# Substitutions in a nanobody against a DUF1579 domain-containing protein

The target is a DUF1579 domain-containing protein from Candidatus Bathyarchaeota archaeon.

Target sequence: MQLIVEPSLLDKMVGRWVLRGTIARKAVVHDVNSDWVLGRHYVRIHEVSREKGTDGQSEYESMVFVARNDKGEYSCVWLDVFGGLSVLSIGAASQTGTELPFSFRNERGEVDLRNVFAYNPKDDSWEWRIDNIQNGLDKEFARVRLTRRETTESD

Starting nanobody (numbered sequentially, not by an antibody scheme): QVQLQESGGGLVQAGGSLRLSCAASGRGFNRLDIGWFRQAPGKEREFVATIKALRGRTYYTDSVKGRFTISRDNAKNTVYLQMNSLKPDDTAVYYCAAQYGFTDVYGSEEDYDYWGQGTQVTVSS

In silico complex, binder last:
């Protein structure tokens, strides 16, 4: 008897990607490398801007660690070059279709930021949508698309 | 959403000092570049100084170099502009402005997404 396991959304995230779109109304191009790490308990999403400052260092870098618990709940921790790790850096999501809509909470426990990782199975791509939430209103912060960067894709 | 509030403006004699404060509310102050712009009567708003979120680099317009110092206190979500050796030409409404620190640009007002209401600085001779 053989178990056939369909790839999870985390399995779909693994790989090398180019991220393109807008963040804070500015056009960006970032490289994204995602891998299973720590005994396949987490996917680490490593994002590095192609944009460089005058000192030659990237203008943005982040690492996001994502895990799914035994109850099927997703959590992530968002780490970036601006620092400031706290409970505010923890996101939570329940899978909806092919999307992981992570919610982040402020000091009052209110959701004030949402980051949706939306997978498109038709072309094996992702859209990431980030919105600030104020007084129940979503305000667009980022809209970016990830496409695979593997060398075999250029053929 | 970022909200900014300036304080510390007022009337001062030439050669004096003032410290302006820009308090930010909302998520992610540590990810914000904060800049000061000023507008004198009948003139275009001009760049004064900025402090970047990334690595805390500071930039100043030439006319204030050596006299103004910009600094930030992430624990208080506040940016300060210390203005020394003030001149009558420094008279203006001073505006605090913010942008997310994903780029190396700093001196153009159209790059800043969030603005305070302004605080008046008047330097008498």
């Amino acid at each position: 008897m053989q178990l056939i396991v369909e790839p999870s959304l985390l399995d779909k995230m693994v790989g090398r990607w180019v991220l393109r779109g807008t963040i804070a109304r500015k056009a960006v191009v970032h490289d994204v490398n995602s891998d299973w790490v720590l005994g396949r308990h987490y996917v680490r999403i490593h994002e590095v801007s192609r944009e460089k400052g005058t000192d030659g260092q990237s203008e943005y870098e982040s690492m996001v660690f994502v895990a799914r618990n035994d109850k099927g709940e997703y959590s992530c921790v968002w780490l970036d070059v601006f620092g400031g790790l706290s409970v505010l850096s923890i996101g939570a999501a329940s899978q909806t279709g092919t999307e992981l809509p992570f919610s982040f909470r402020n000091e009052r426990g209110e959701v004030d930021l949402r980051n949706v990782f939306a997978y498109n199975p038709k072309d094996d791509s992702w859209e990431w949508r980030i919105d600030n939430i104020q007084n129940g209103l979503d305000k667009e912060f980022a809209r970016v698309r990830l496409t695979r960067r593997e060398t075999t894709e250029s053929d | 959403q970022v909200q900014l509030q300036e304080s510390g403006g007022g009337l001062v004699q030439a050669g004096g000092s003032l410290r302006l404060s820009c308090a930010a509310s909302g998520r992610g102050f540590n990810r914000l570049d904060i800049g000061w712009f000023r507008q004198a009567p009948g003139k275009e708003r001009e760049f004064v100084a900025t402090i970047k979120a990334l690595r805390g680099r500071t930039y100043y317009t030439d006319s204030v170099k050596g006299r103004f110092t910009i600094s930030r206190d992430n624990a208080k979500n506040t940016v300060y502009l210390q203005m020394n050796s003030l001149k009558p030409d420094d008279t203006a409404v001073y505006y605090c402005a913010a942008q997310y620190g994903f780029t190396d640009v700093y001196g153009s007002e159209e790059d800043y997404d969030y603005w305070g209401q302004g605080t008046q600085v008047t330097v008498s001779s």

All structures and effects on binding described here are computed predictions, not measurements.

## 1. R31I+F102V

In the starting design, which is the first baseline, R31 in CDR1 forms a salt bridge with target D80 and rests against F82. F102 in CDR3 sits among target I23, A24, Y60, F82 and F141.

Predicted affinity decreases. The nanobody adopts a different pose, with I31 against target A24, R25 and F141, and V102 against target I23 and K26. Losing a charged anchor while shrinking a hydrophobic one probably undermines the original arrangement.

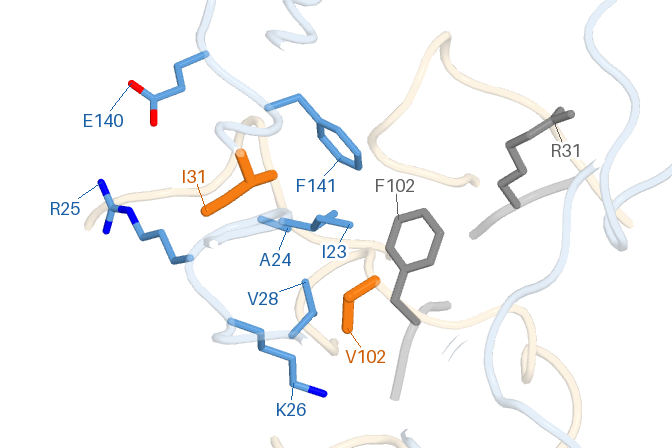
R31I and F102V near target I23, A24, R25, K26 and F141, with old side chains gray, new ones orange and target residues blue. In every panel, a dashed line is a polar contact in that particular model; the text follows the consensus of the predictions, so the two can differ.

## 2. R27K+R55I+F102K+D104N

R27 in CDR1 pairs with target D112, touches L113 and hydrogen-bonds to the backbone of L88 and R105. R55 in CDR2 engages target D55 and Q57, F102 occupies the hydrophobic patch, and D104 meets target G53, T54 and E59.

The candidate ranks far worse, and no reliable pose emerges. Placing a charged lysine in the hydrophobic patch is a plausible cause, although the substitutions cannot be separated.

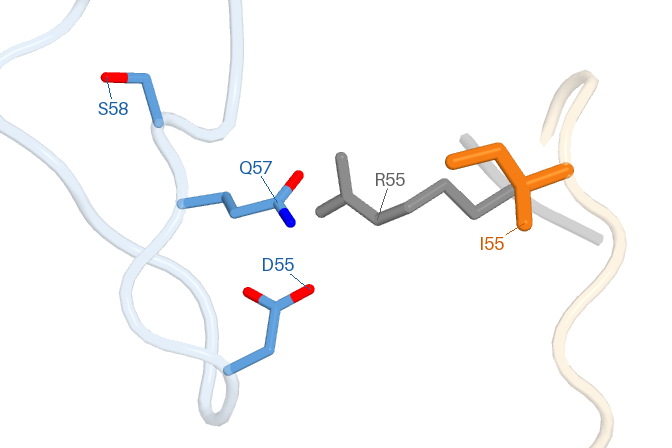
R55I beside target D55, Q57 and S58, with the candidate laid onto the baseline pose.

## 3. F102W+D104Y

F102 contacts target I23, A24, Y60, F82 and F141. Nearby in CDR3, D104 hydrogen-bonds to the backbone of target T54 and, through its own backbone, to target E59, despite their like charges.

The pair is expected to reduce affinity. W102 retains target I23, Y60 and F141, Y104 lies against target T54 and E59 without the hydrogen bonds, and binder L54 loses target F82. The lost polar contacts may outweigh the relief of charge repulsion, or two enlarged side chains may crowd the loop.

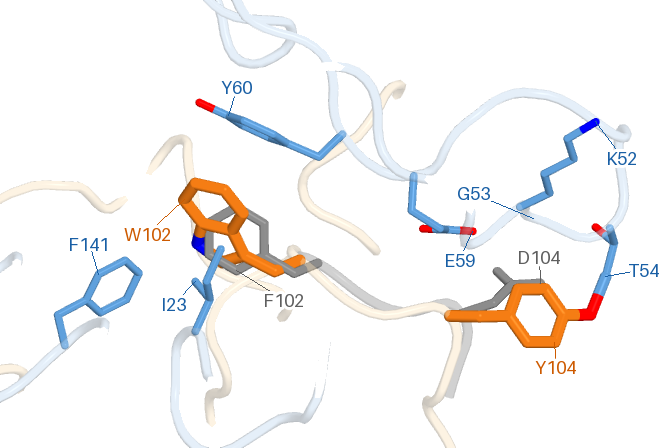
F102W and D104Y with target I23, T54, E59, Y60 and F141.

## 4. F102L

This substitution removes the ring that F102 places among target I23, A24, Y60, F82 and F141.

It is predicted to be harmless but brings no gain, so the baseline stays. L102 reaches only target I23 and Y60, which suggests that a sizeable nonpolar side chain suffices here without being aromatic.

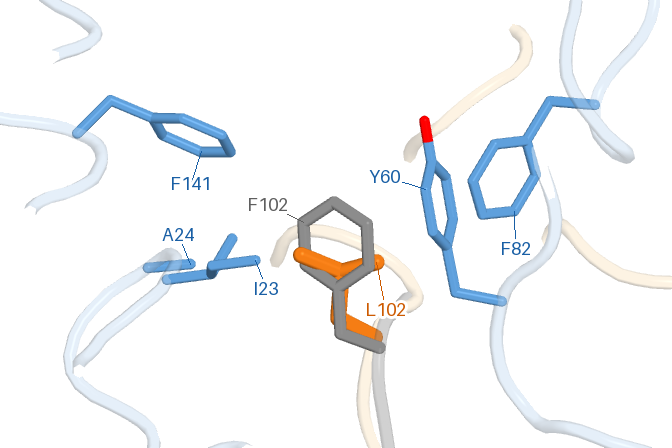
F102L among target I23, A24, Y60, F82 and F141.

## 5. L54P+F102R

L54 in CDR2 leans on target E59, V81 and F82, adjoining the patch that binder F102 covers.

The predicted effect is strongly negative, and the nanobody cannot be placed with confidence. Arginine would bring a charge into nonpolar surroundings, and proline could distort CDR2. Either may be responsible.

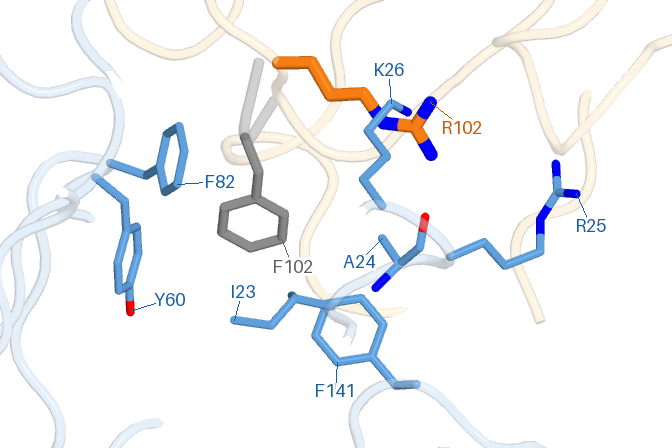
F102R near target I23, Y60, F82 and F141, with the candidate laid onto the baseline pose.

## 6. R55T+D111E

R55 forms a salt bridge with target D55 and a hydrogen bond with Q57, whereas D111 in CDR3 only grazes target K26.

Predicted affinity is essentially unchanged, and neither substitution is kept. T55 has no persistent partner, E111 brushes target R25, and binder D104 loses its backbone hydrogen bond to target E59. The R55 salt bridge appears dispensable, perhaps because water competes for these charges.

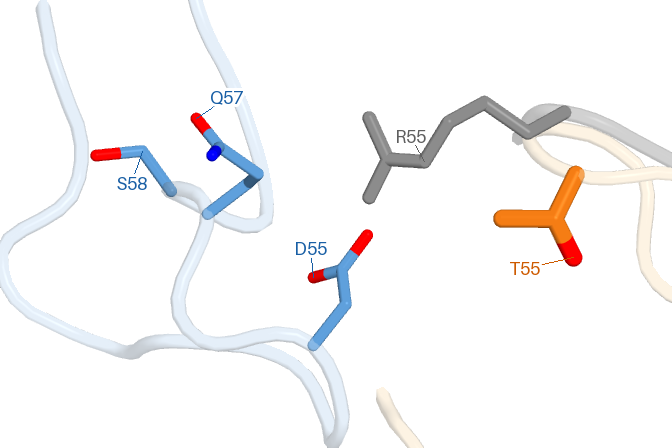
R55T beside target D55, Q57 and S58.

## 7. T103H

T103 in CDR3 lies against target K26.

The substitution is expected to enhance affinity, and this candidate becomes the baseline. H103 keeps the K26 contact and adds a hydrogen bond to the backbone of target I23. Elsewhere, D104 settles against target E59, V105 meets target K26, and the E110 backbone bonds to target R25, while Y100 loses target A24. The imidazole ring probably reaches a partner that threonine cannot, helping to seat the surrounding loop.

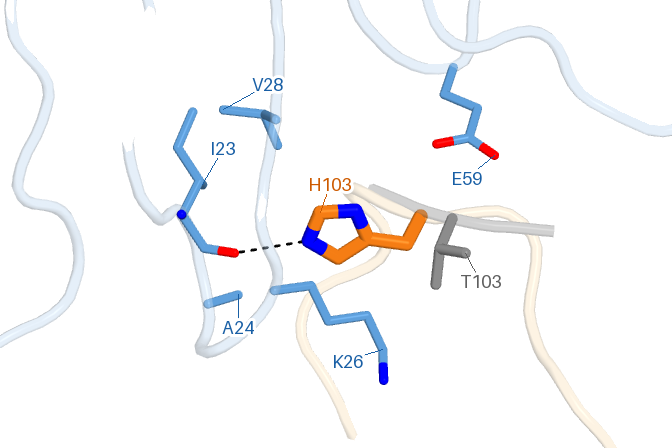
T103H with target I23, A24, K26, V28 and E59.

## 8. H103Y+E110S

H103 bonds to the backbone of target I23 and touches K26. E110 in CDR3 holds target R25 through its own backbone.

This candidate ranks worse. S110 preserves the backbone bond, while Y103 trades target I23 for hydrogen bonds to H30, E51 and E59 and contact with V28. Binder F102 loses target F82, and D104 loses its contact with target G53 and a hydrogen bond to T54. Despite its new partners, the larger ring may pull its neighbors out of position.

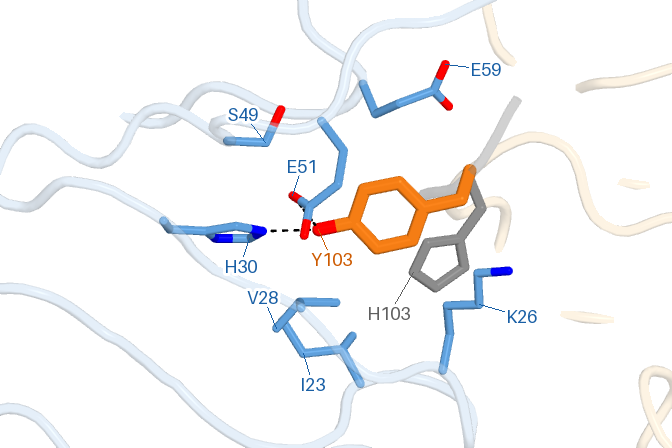
H103Y with target I23, K26, V28, H30, E51 and E59.

## 9. Y100W+D113E

In the baseline CDR3, Y100 touches target F141 and D113 forms a salt bridge with target R25.

Predicted affinity increases, and both substitutions are carried forward. W100 spans target A24 and F141, and E113 now pairs with target K139. The broader indole plausibly covers more nonpolar surface, while the longer acid reaches a different partner. Their separate contributions are unresolved.

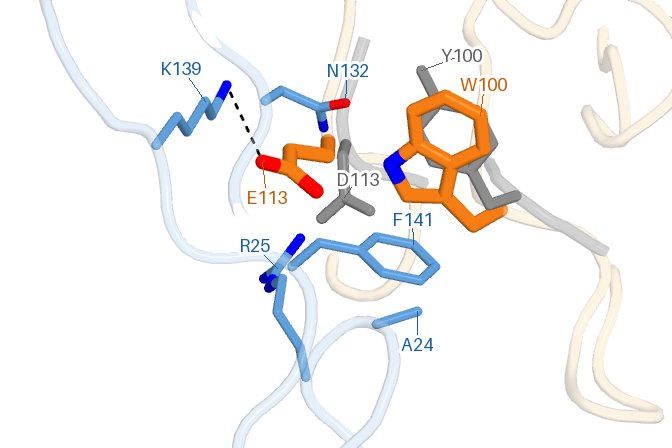
Y100W and D113E with target A24, R25, K139 and F141.

## 10. R27Q+R55Y+F102M+Y114M

R27 ties CDR1 to target D112, L88 and R105, and R55 pairs with target D55. F102 fills the hydrophobic patch, while Y114 in CDR3 scarcely reaches target N132 and K139.

The combination is predicted to be very harmful. The pose shifts, taking Q27 to target T54 and Y55 to target E47, Y60, W78 and I130. M102 keeps only target F82, and M114 has no lasting contact. Since binder R55 was replaceable earlier, loss of the R27 network is a likelier contributor, though it is not isolated.

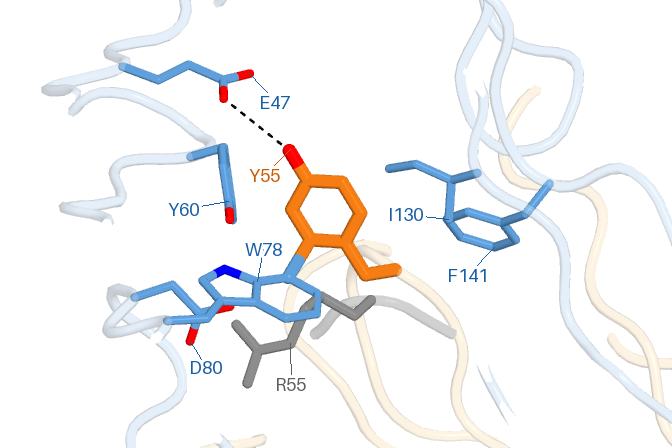
R55Y near target E47, Y60, W78 and I130, with the baseline nanobody laid onto the candidate's pose.

## 11. R27G+R31L+Y59W+H103Y

R27 and R31 pair with target D112 and D80, respectively. Y59 in CDR2 skims target T54, and H103 bonds to the backbone of target I23.

Predicted affinity decreases sharply, with no dependable pose to inspect. Stripping these arginines from CDR1 probably removes its hold on the target's acidic residues, and Y103 may add to the cost.

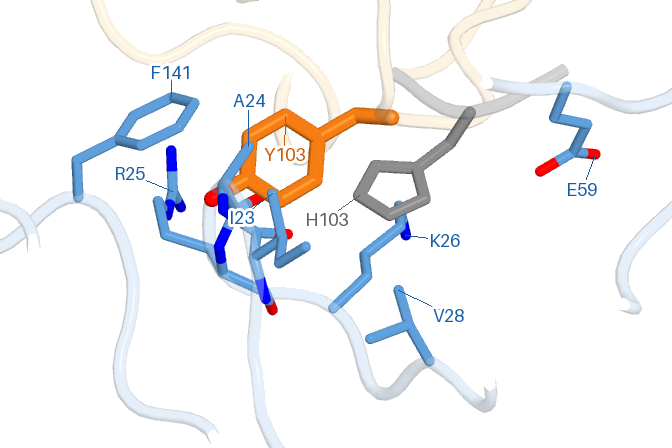
H103Y near target I23, K26, V28 and E59, with the candidate laid onto the baseline pose.

## 12. R57I+W100Y+H103N+E113D

R57 in CDR2 hydrogen-bonds to target T54 and pairs with D55. W100 covers target A24 and F141, H103 bonds to target I23, and E113 pairs with target K139.

The candidate ranks far worse. I57 merely touches target D55, Y100 loses target A24, and D113 returns to target R25. N103 keeps target K26 but lacks the I23 bond, and the neighboring contacts that arrived with histidine disappear. Undoing the earlier CDR3 gains probably explains much of the decline.

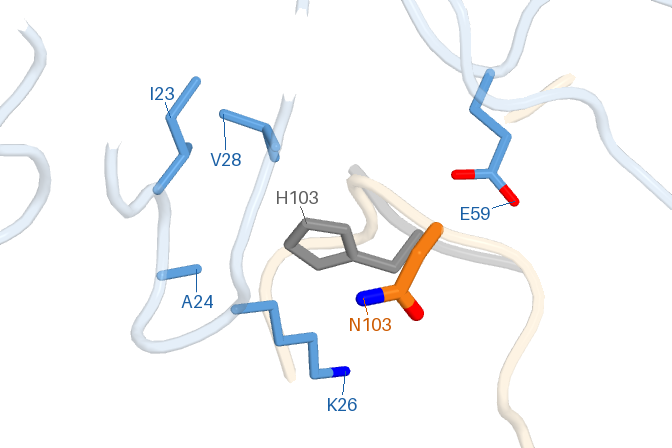
H103N with target I23, A24, K26, V28 and E59.

## 13. N30L+R57K+F102W+V105I

N30 in CDR1 hydrogen-bonds to the backbone of target F82 and G83, and R57 engages target T54 and D55. F102 contacts target I23, Y60, F82 and F141, and V105 in CDR3 touches target K26.

The predicted effect is positive, and all four substitutions enter the baseline. W102 and I105 keep their predecessors' partners, K57 retains only the bond to target T54, and L30 makes glancing contact with target F82, G83 and G84. The contacts alone do not explain the gain, although larger side chains at 102 and 105 may fill space better. Unlike in candidate 3, W102 is accompanied by D104 and reaches target F82, so its effect may depend on its neighbors.

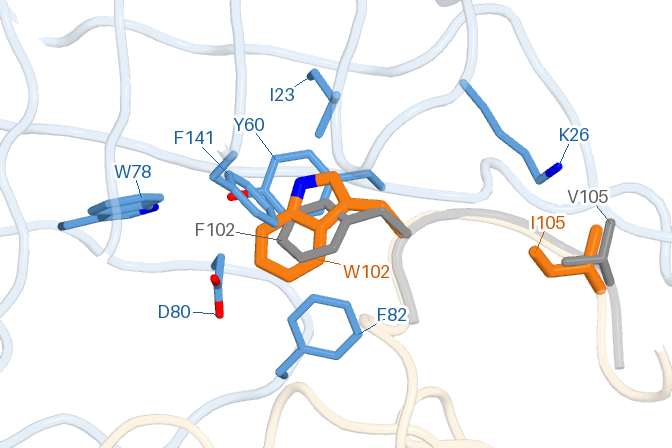
F102W and V105I with target I23, K26, Y60, F82 and F141.

## 14. L54P+W100E

L54 rests on target E59, V81 and F82, and W100 on target A24 and F141.

These substitutions are expected to reduce affinity greatly. P54 keeps target V81 and F82, and E100 still meets target A24 and F141, but binder R31, R55 and E110 lose hydrogen bonds. A carboxylate on a nonpolar surface is probably costly, and proline may again strain CDR2.

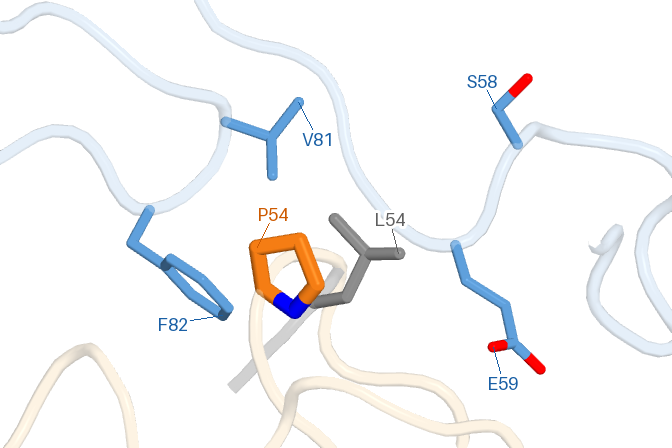
L54P beside target S58, E59, V81 and F82.

## 15. R31K+W102F+I105G+E113D

R31 pairs with target D80, touches F82 and now also bonds to the G83 backbone. W102 occupies the hydrophobic patch, I105 touches target K26, and E113 lies along target R25 while pairing with K139.

Predicted affinity decreases. K31 keeps the salt bridge but not the backbone bond, F102 retains the partners of tryptophan, G105 loses target K26, and D113 pairs with target R25. Each replacement is smaller, so several modest losses of reach and packing may add up.

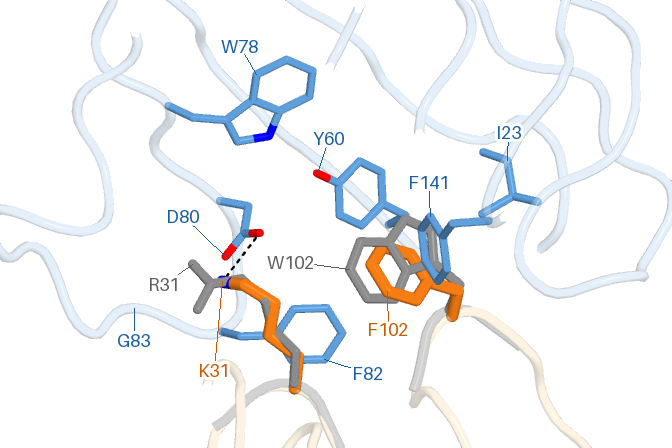
R31K and W102F with target I23, Y60, D80, F82, G83 and F141.

## 16. L30I+R55L+Y59V+E113Y

L30 lightly contacts the target loop around G83, as Y59 does target T54. R55 and E113 form salt bridges with target D55 and K139, respectively.

The set is predicted to be very harmful and yields no trustworthy pose. Loss of the acid at 113 is one possible cause, and the β-branched residues at 30 and 59 could also disturb their loops.

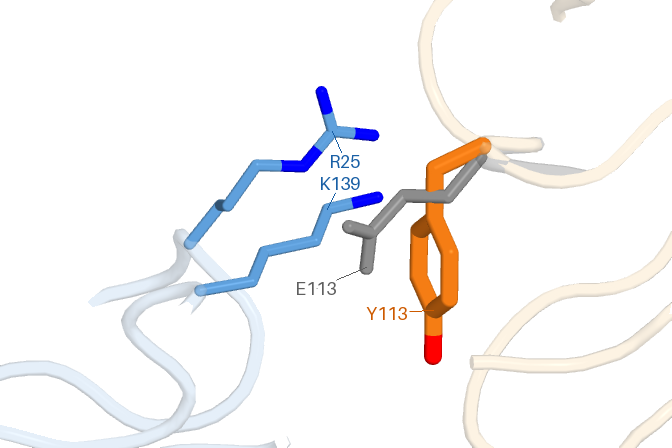
E113Y near target R25 and K139, with the candidate laid onto the baseline pose.

## 17. E110R

E110 hydrogen-bonds to target R25 through its own backbone.

The candidate ranks about level with the baseline and is not adopted. R110 makes the same bond, as serine did earlier. Charge reversal is probably tolerated because the contact does not involve the binder's side chain.

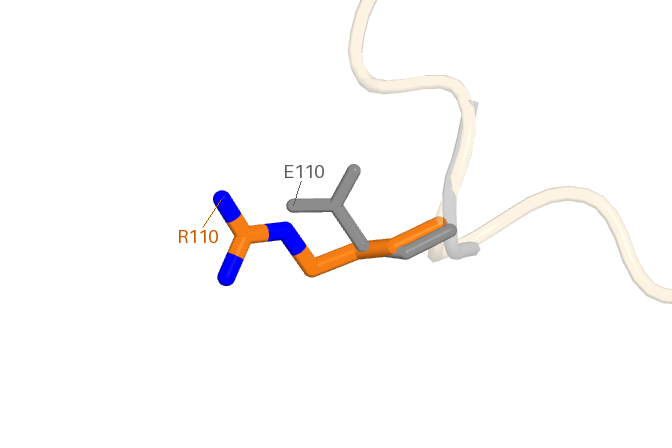
E110R, with no target residue close enough to be drawn.

## Final design and what the predictions favor

The best design is candidate 13, which carries N30L+R57K+Y100W+F102W+T103H+V105I+D113E relative to the start. It ranks far better than the starting nanobody, and its interface is predicted with confidence.

Final sequence: QVQLQESGGGLVQAGGSLRLSCAASGRGFLRLDIGWFRQAPGKEREFVATIKALRGKTYYTDSVKGRFTISRDNAKNTVYLQMNSLKPDDTAVYYCAAQWGWHDIYGSEEDYEYWGQGTQVTVSS

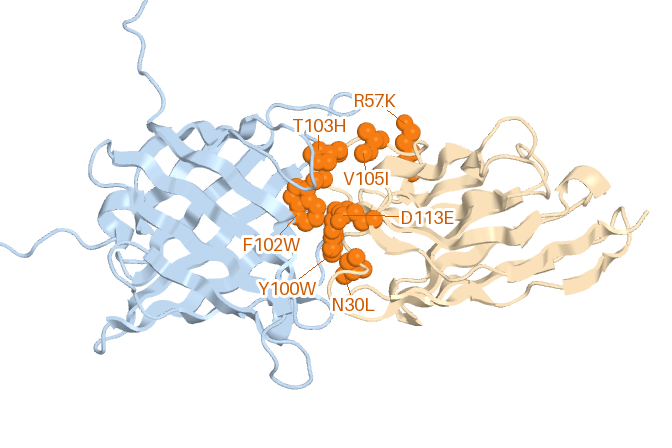
The final complex, with the target pale blue, the nanobody pale orange and side chains that differ from the start as orange spheres.

The predictions favor large nonpolar side chains over the target patch formed by I23, A24, Y60, F82 and F141. The best design places tryptophan at binder positions 100 and 102, although each arrived with other substitutions, and leucine matches phenylalanine at 102. Binder L54 extends this packing to target V81, and I105 lies against target K26. Histidine at 103, bonded to the backbone of target I23, is the only gain traced to a single substitution.

Around this core, the favored designs keep binder R27 and R31 opposite target D112 and D80, D104 bonded to target T54, and E113 paired with target K139. Binder positions 55 and 110 appear more permissive.

The predictions disfavor candidates with a charge at binder position 100 or 102, proline at 54, tyrosine or asparagine at 103, or a replacement for R27, R31 or D104, though all of this evidence comes from combined substitutions. New contacts appear most useful when they leave the existing hydrophobic core and its polar anchors in place.